User: The target is a STAS/SEC14 domain-containing protein from Hymenobacter: MAELASRLYFENAAGRVGEDALGFVRLTYAAGRREMAVWQGLLQHTKHLLARQRSGLLLVDQRHMSAFSLSEQAWLIEQWLPQAIVEGGYRYGAVVQAQDAFARLAMDTVRLHAQALELTYRYFPEEASAIAWLEQQLTW

The starting design is a 69-residue minibinder: MKEEIRRQLESKRRLFRELIRAMERGEDPARVARELRRRLGLTEEEVRRFRKEDLEEQIRVVEELLRRV

A model of the two together, with the target as the first chain:
Amino acid sequence: MAELASRLYFENAAGRVGEDALGFVRLTYAAGRREMAVWQGLLQHTKHLLARQRSGLLLVDQRHMSAFSLSEQAWLIEQWLPQAIVEGGYRYGAVVQAQDAFARLAMDTVRLHAQALELTYRYFPEEASAIAWLEQQLTW
Amino acid sequence: MKEEIRRQLESKRRLFRELIRAMERGEDPARVARELRRRLGLTEEEVRRFRKEDLEEQIRVVEELLRRV
């Protein structure tokens, strides 16, 4: 596979976030259970990088992610997503779907609730499709 | 937009209840979930492997989100 390397910005047990050479932010979830504070820290760094980069574009690699818990879904919907939009300029999210079927099911509920936000989410079965879609958002 | 989100959440709750009902009756839950399977790329085998307890948790998630809409 061709390397789609990003410049690392922050990493912890929940995953890593960096800046992709193509000009978008890349968030990659690690496998396994997440501790809430660790996960929230990863997402706050993601928000900060979005604000600094200003593209509004996020690739969310969920391929190894375990399903979001109720607490995680609530915080994401009520706190992080609104903050990422307002403070980070988040506009377009390309989600590379989780391999775990239940994680995909749980994420779909988050997506439905997020439809009220000024944000476009799209799911992709493969990373290449997600990147191609994000590149289209970069053209002006 | 709140009304559309509420309708979609209510529809998802009905779907989860239908899946549980199919499991309780010994029916194939994959038949109930055709549209969801297509949208999320779920196989029939993956749907059959869902546990009732996990679907019940998803109903609780949906119900909590409905209280917040």

Where do they meet?

Reply: At a mostly helical site. The target offers nonpolar residues, including Leu70, Ala101, Phe102, Leu105 and Leu112, among polar and charged ones such as Gln73, Glu78, Arg104, Asp108, Thr109 and His113. All structures and effects described here are computed predictions, plausible but unverified by measurement. Each trial is compared with the parent, the best design so far.

User: What do p.Ile5Leu and p.Leu40Phe together do to affinity?

Reply: They leave predicted affinity about where it is, so the parent stays. Binder residue 5 shifts from target Ala116 to Leu112 and His113. Phe40, in the binder's second helix, still lies against target Leu105 and Asp108, but loses Tyr123 and a backbone hydrogen bond to Arg104. New hydrogen bonds from binder Lys12 may compensate.

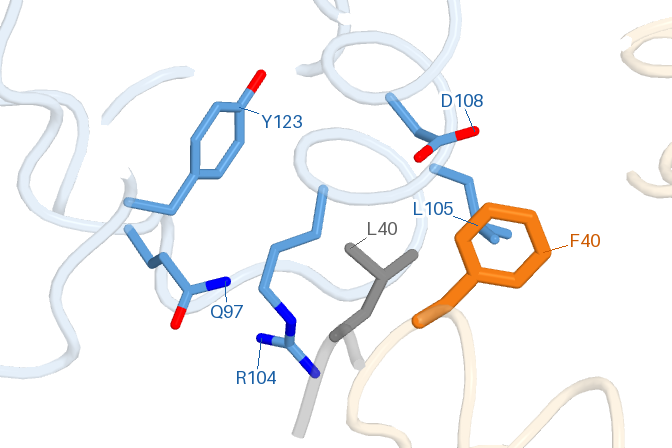
Substitution p.Leu40Phe near target Arg104, Leu105 and Asp108, with the old side chain gray, the new one orange and target residues blue. Here and below, any dashes link polar atoms that lie close in one sampled model; only those that persist from model to model count as bonds in the text.

User: Give a verdict on p.Asp54Gly with p.Val61Ala: tighter, looser or the same?

Reply: Looser, by prediction. In the parent's fourth helix, Asp54 touches target Phe102, and Val61 meets target Leu70 and Gln73. The variant cannot be placed reliably. Smaller side chains may cover less surface, and glycine may loosen the helix, but neither substitution is isolated.

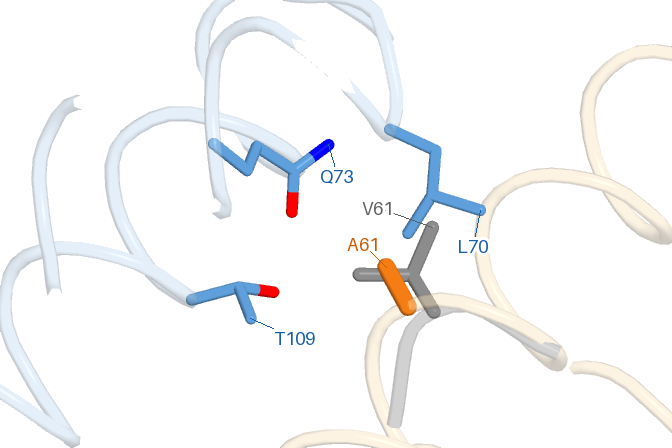
Substitution p.Val61Ala near target Leu70, Gln73 and Thr109.

User: Does the variant with p.Met1Gln and p.Ile5Ala bind more tightly than the parent?

Reply: No, it is predicted to bind about as tightly. Binder Met1 and Ile5 both rest on target Ala116, whereas Gln1 makes no lasting contact and Ala5 only grazes target Leu112 and Ala116. This end of the binder seems to contribute little.

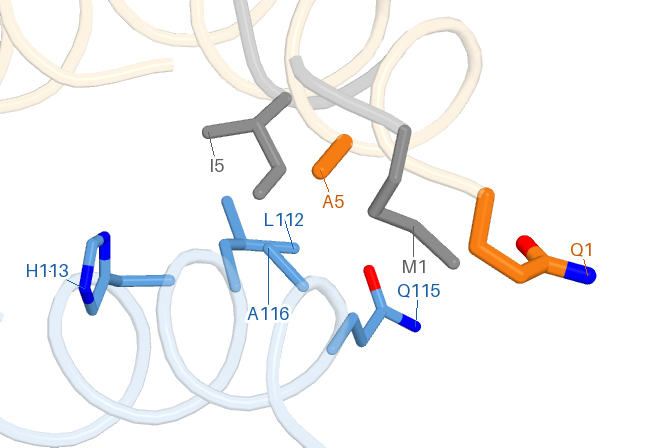
Substitutions p.Ile5Ala and p.Met1Gln near target Leu112 and Ala116.

User: How does p.Glu46Lys affect the thermodynamic favourability of binding?

Reply: It is predicted to go down. Glu46, in the binder's third helix, touches target Ala101 and forms a salt bridge with Arg104. Lysine would put a positive charge beside that arginine, so repulsion is a likely cause, though the variant's placement is too uncertain to show it.

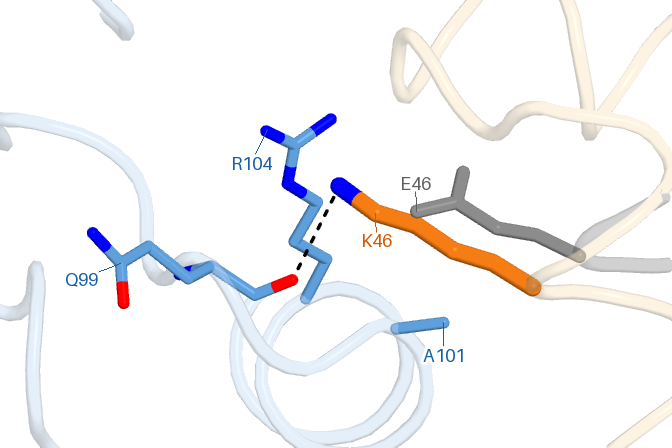
Substitution p.Glu46Lys near target Gln99, Ala101 and Arg104.

User: What happens to affinity with p.Leu36Lys and p.Leu65Gly?

Reply: Little change is expected. Binder residue 36, in the second helix, lets go of target Leu105, which binder Leu42 now touches. In the fourth helix, Gly65 exchanges leucine's packing against target Ile77 and His113 for a backbone hydrogen bond to His113. Binder Arg39 also loses its salt bridge to target Asp108. Neither leucine appears essential.

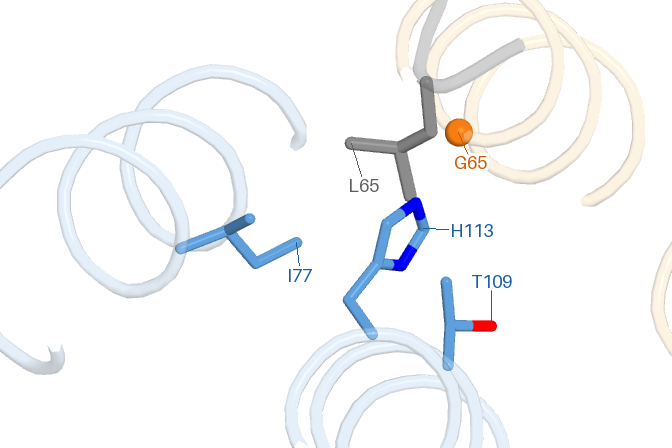
Substitution p.Leu65Gly near target Ile77, Thr109 and His113.

User: Tighter, looser or the same for p.Phe16Ile with p.Leu36Tyr?

Reply: About the same, as modelled. Both original residues touch target Leu105, and neither replacement holds a steady contact. Binder Lys12 gains hydrogen bonds to target Thr109 and the Leu105 backbone, and binder Leu9 reaches target His113, perhaps offsetting the losses.

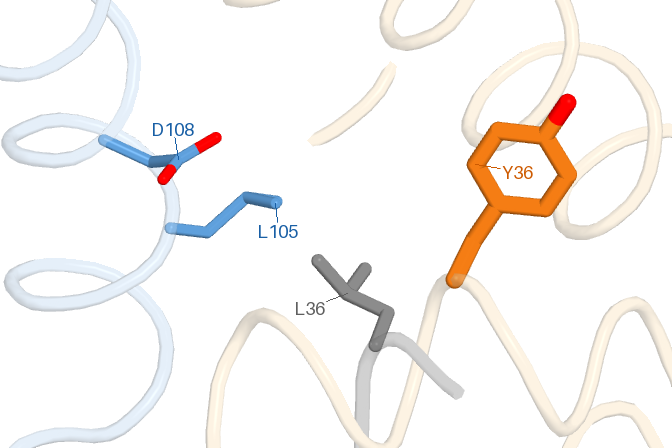
Substitution p.Leu36Tyr near target Leu105 and Asp108.

User: Does p.Gln58Leu bind more tightly than the parent?

Reply: No, about as tightly in the prediction, so the starting design remains the parent. This fourth-helix position keeps its contacts with target Phe102 and Ala106 and adds Leu105. Leucine suits such nonpolar neighbours, yet the added contact brings no evident gain.

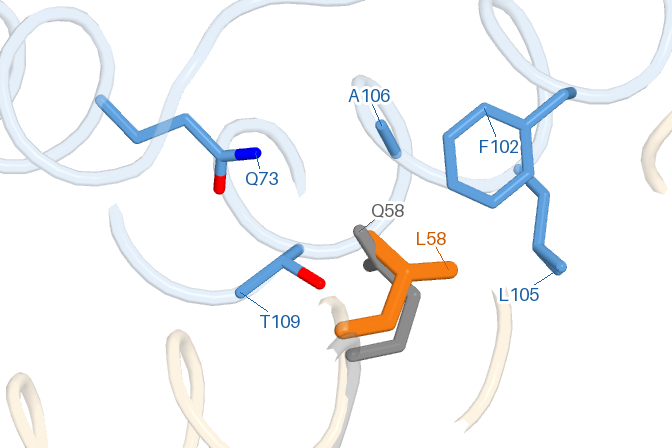
Substitution p.Gln58Leu near target Phe102, Leu105 and Ala106.

User: How is the favourability of binding affected by p.Leu40Ile?

Reply: It is predicted to go up, and this variant becomes the parent. Binder Ile40 keeps the backbone hydrogen bond to target Arg104 and the contacts with Leu105 and Asp108, and now leans on Arg104 instead of Tyr123. Binder Lys12 gains a hydrogen bond to target Thr109, while contacts with target Ala106 and Ile77 lapse. Isoleucine branches closer to the backbone, which may fit better beside the arginine.

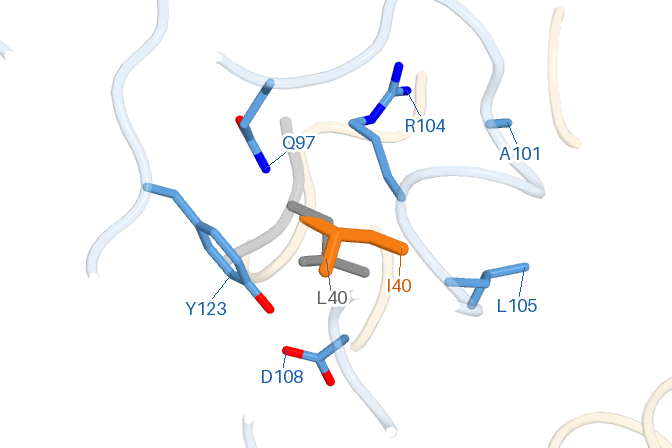
Substitution p.Leu40Ile near target Arg104, Leu105, Asp108 and Tyr123.

User: What does p.Phe16Asn do to affinity?

Reply: It reduces predicted affinity. This first-helix position loses target Leu105, and binder Phe50 loses target Phe102. Isoleucine here, alongside p.Leu36Tyr, also gives up Leu105 without a penalty, so the trouble may be asparagine's polarity or its poor fit to helices.

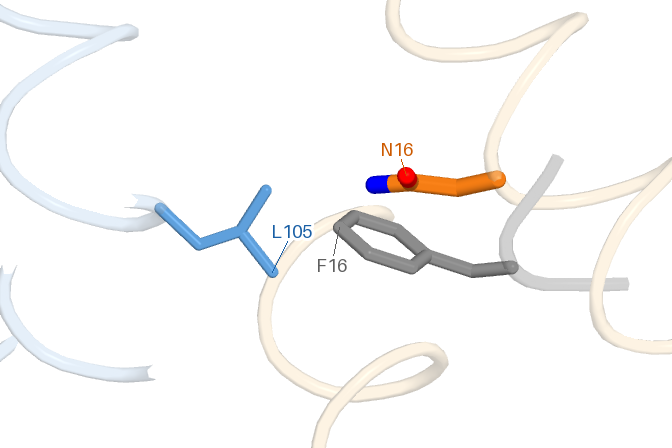
Substitution p.Phe16Asn near target Leu105.

User: What is the verdict on p.Gln8Tyr with p.Phe16His?

Reply: Much looser, by prediction. The parent's Gln8, in the first helix, touches target Leu112, and its Phe16 touches target Leu105. No dependable arrangement emerges for the variant. A more polar residue 16 may again be costly, but the bulky tyrosine could share the blame.

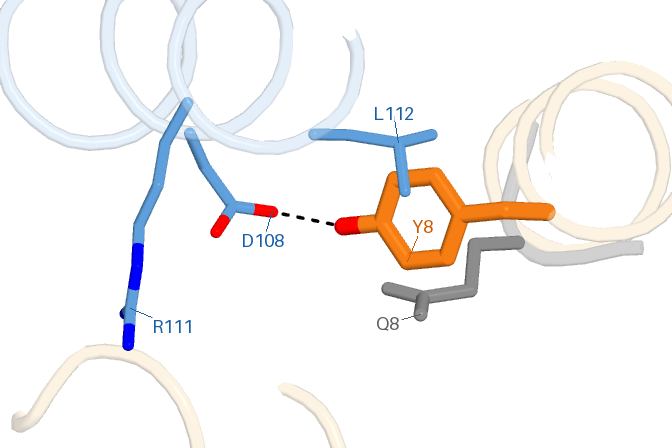
Substitution p.Gln8Tyr near target Asp108, Arg111 and Leu112.

User: Does combining p.Gln8Arg and p.Asp54Gly give tighter binding than the parent's?

Reply: No, weaker binding is predicted. The original residues touch target Leu112 and Phe102 respectively, and the new contacts are too uncertain to describe. Binder Arg8 might repel target Arg111. Both trials containing p.Asp54Gly fare worse, which casts suspicion on the glycine without isolating it.

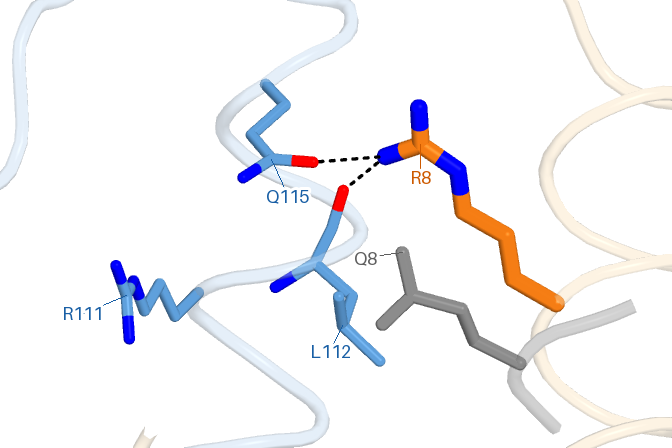
Substitution p.Gln8Arg near target Arg111, Leu112 and Gln115.

User: How does the favourability of binding respond to p.Gln8Glu?

Reply: It is essentially unaffected in the model. Binder Glu8 sits against target Leu112 as glutamine does. The two are similar in size, and the negative charge brings no apparent benefit.

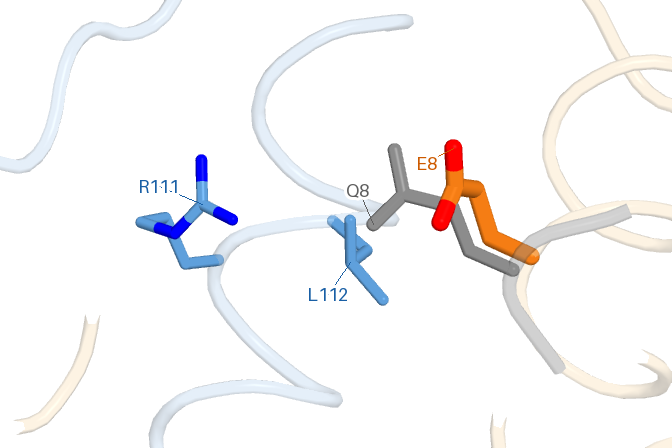
Substitution p.Gln8Glu near target Arg111 and Leu112.

User: What does p.Leu9Phe do to affinity?

Reply: It lowers the expected affinity. Leu9, in the binder's first helix, contacts target His113, whereas phenylalanine meets target Leu112 instead. The larger, rigid ring may not fit where leucine sits.

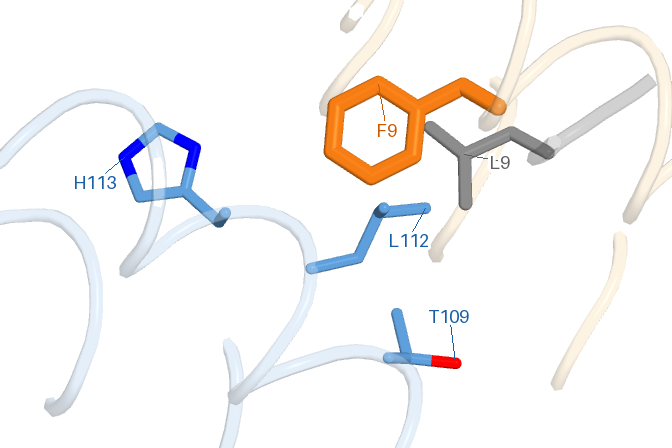
Substitution p.Leu9Phe near target Thr109, Leu112 and His113.

User: Tighter, looser or the same with p.Met1Asn and p.Ile40Phe?

Reply: About the same, as computed, so the parent keeps Ile40. Binder Met1 rests on target Ala116, while Asn1 only brushes it and Gln115. Binder Phe40 retains target Leu105 and Asp108 but loses Arg104, and binder Lys12 loses its salt bridge to Asp108. Binder Leu65 settles against target Thr109, though the contacts do not clearly explain the even outcome.

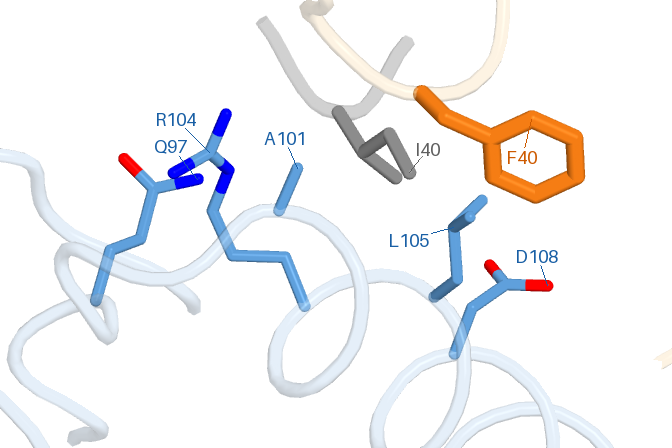
Substitution p.Ile40Phe near target Arg104, Leu105 and Asp108.

User: Does the variant with p.Leu36Thr and p.Leu65His bind more tightly than the parent?

Reply: Yes, far more tightly by prediction, and both substitutions carry forward. Binder Leu65 only skims target Gln73 and Thr109, whereas His65 hydrogen-bonds to Gln73 and nestles against Leu70, Thr109 and His113. Binder Thr36 leaves target Leu105, binder Leu42 moves there from Ala101, and binder Ile40 loses target Arg104.

Histidine offers both a flat ring and hydrogen-bonding nitrogens, which plausibly suits this partly polar patch. Still, the substitutions come together, so neither earns the credit alone.

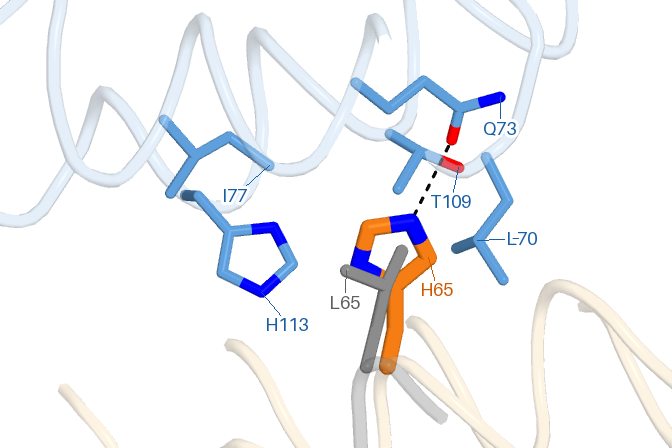
Substitution p.Leu65His near target Leu70, Gln73, Thr109 and His113.

User: How do p.Ile40Phe and p.Glu64Tyr affect the favourability of binding?

Reply: It goes up in the prediction, and both are kept. Binder Glu64, in the fourth helix, touches target Leu70. Tyr64 keeps that contact, adds target Ala74 and hydrogen-bonds to Glu78, replacing a negative charge near that acid with a hydrogen-bond donor. Binder Phe40 rests on target Leu105, which Ile40 hardly reaches in this parent. Binder Leu55 gains target Phe102, while binder His65 loses target Leu70. Earlier pairs containing Phe40 come out even, which points toward the tyrosine, but the parents differ.

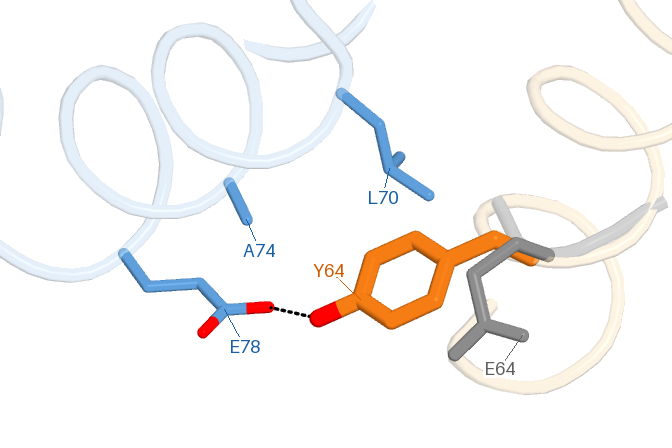
Substitution p.Glu64Tyr near target Leu70, Ala74 and Glu78.

User: Which design is best overall?

Reply: The one carrying p.Leu36Thr, p.Leu40Phe, p.Glu64Tyr and p.Leu65His relative to the start. It is predicted to bind far better than the starting design, with a confidently modelled interface.

Its sequence is: MKEEIRRQLESKRRLFRELIRAMERGEDPARVARETRRRFGLTEEEVRRFRKEDLEEQIRVVEYHLRRV

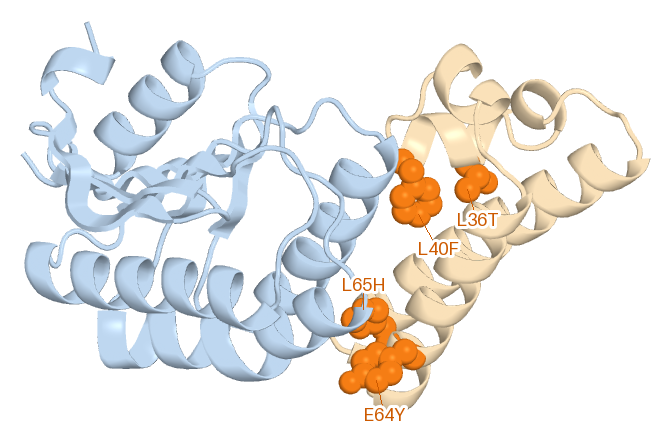
The whole final complex, with the target pale blue, the binder pale orange and side chains that differ from the start as orange spheres.

User: What does this target want from a binder?

Reply: The predictions favour nonpolar cover for target Ala101, Phe102 and Leu105, supplied by binder Phe16, Phe40, Leu42, Phe50 and Leu55. Complementary charges surround it: binder Glu46, Lys12 and Arg68 pair with target Arg104, Asp108 and Glu78 respectively. At binder positions 64 and 65, they appear to favour rings that also hydrogen-bond, reaching target Glu78 and Gln73, although each arrives with a partner substitution.

Binder positions 1, 5, 36 and 58 tolerate the changes tried, and position 40 accepts several large nonpolar side chains. The predictions argue against a positive charge at 46, a polar residue at 16 and a bulky ring at 9. Less certainly, since the evidence comes from pairs, they disfavour glycine at 54, alanine at 61, and tyrosine or arginine at 8.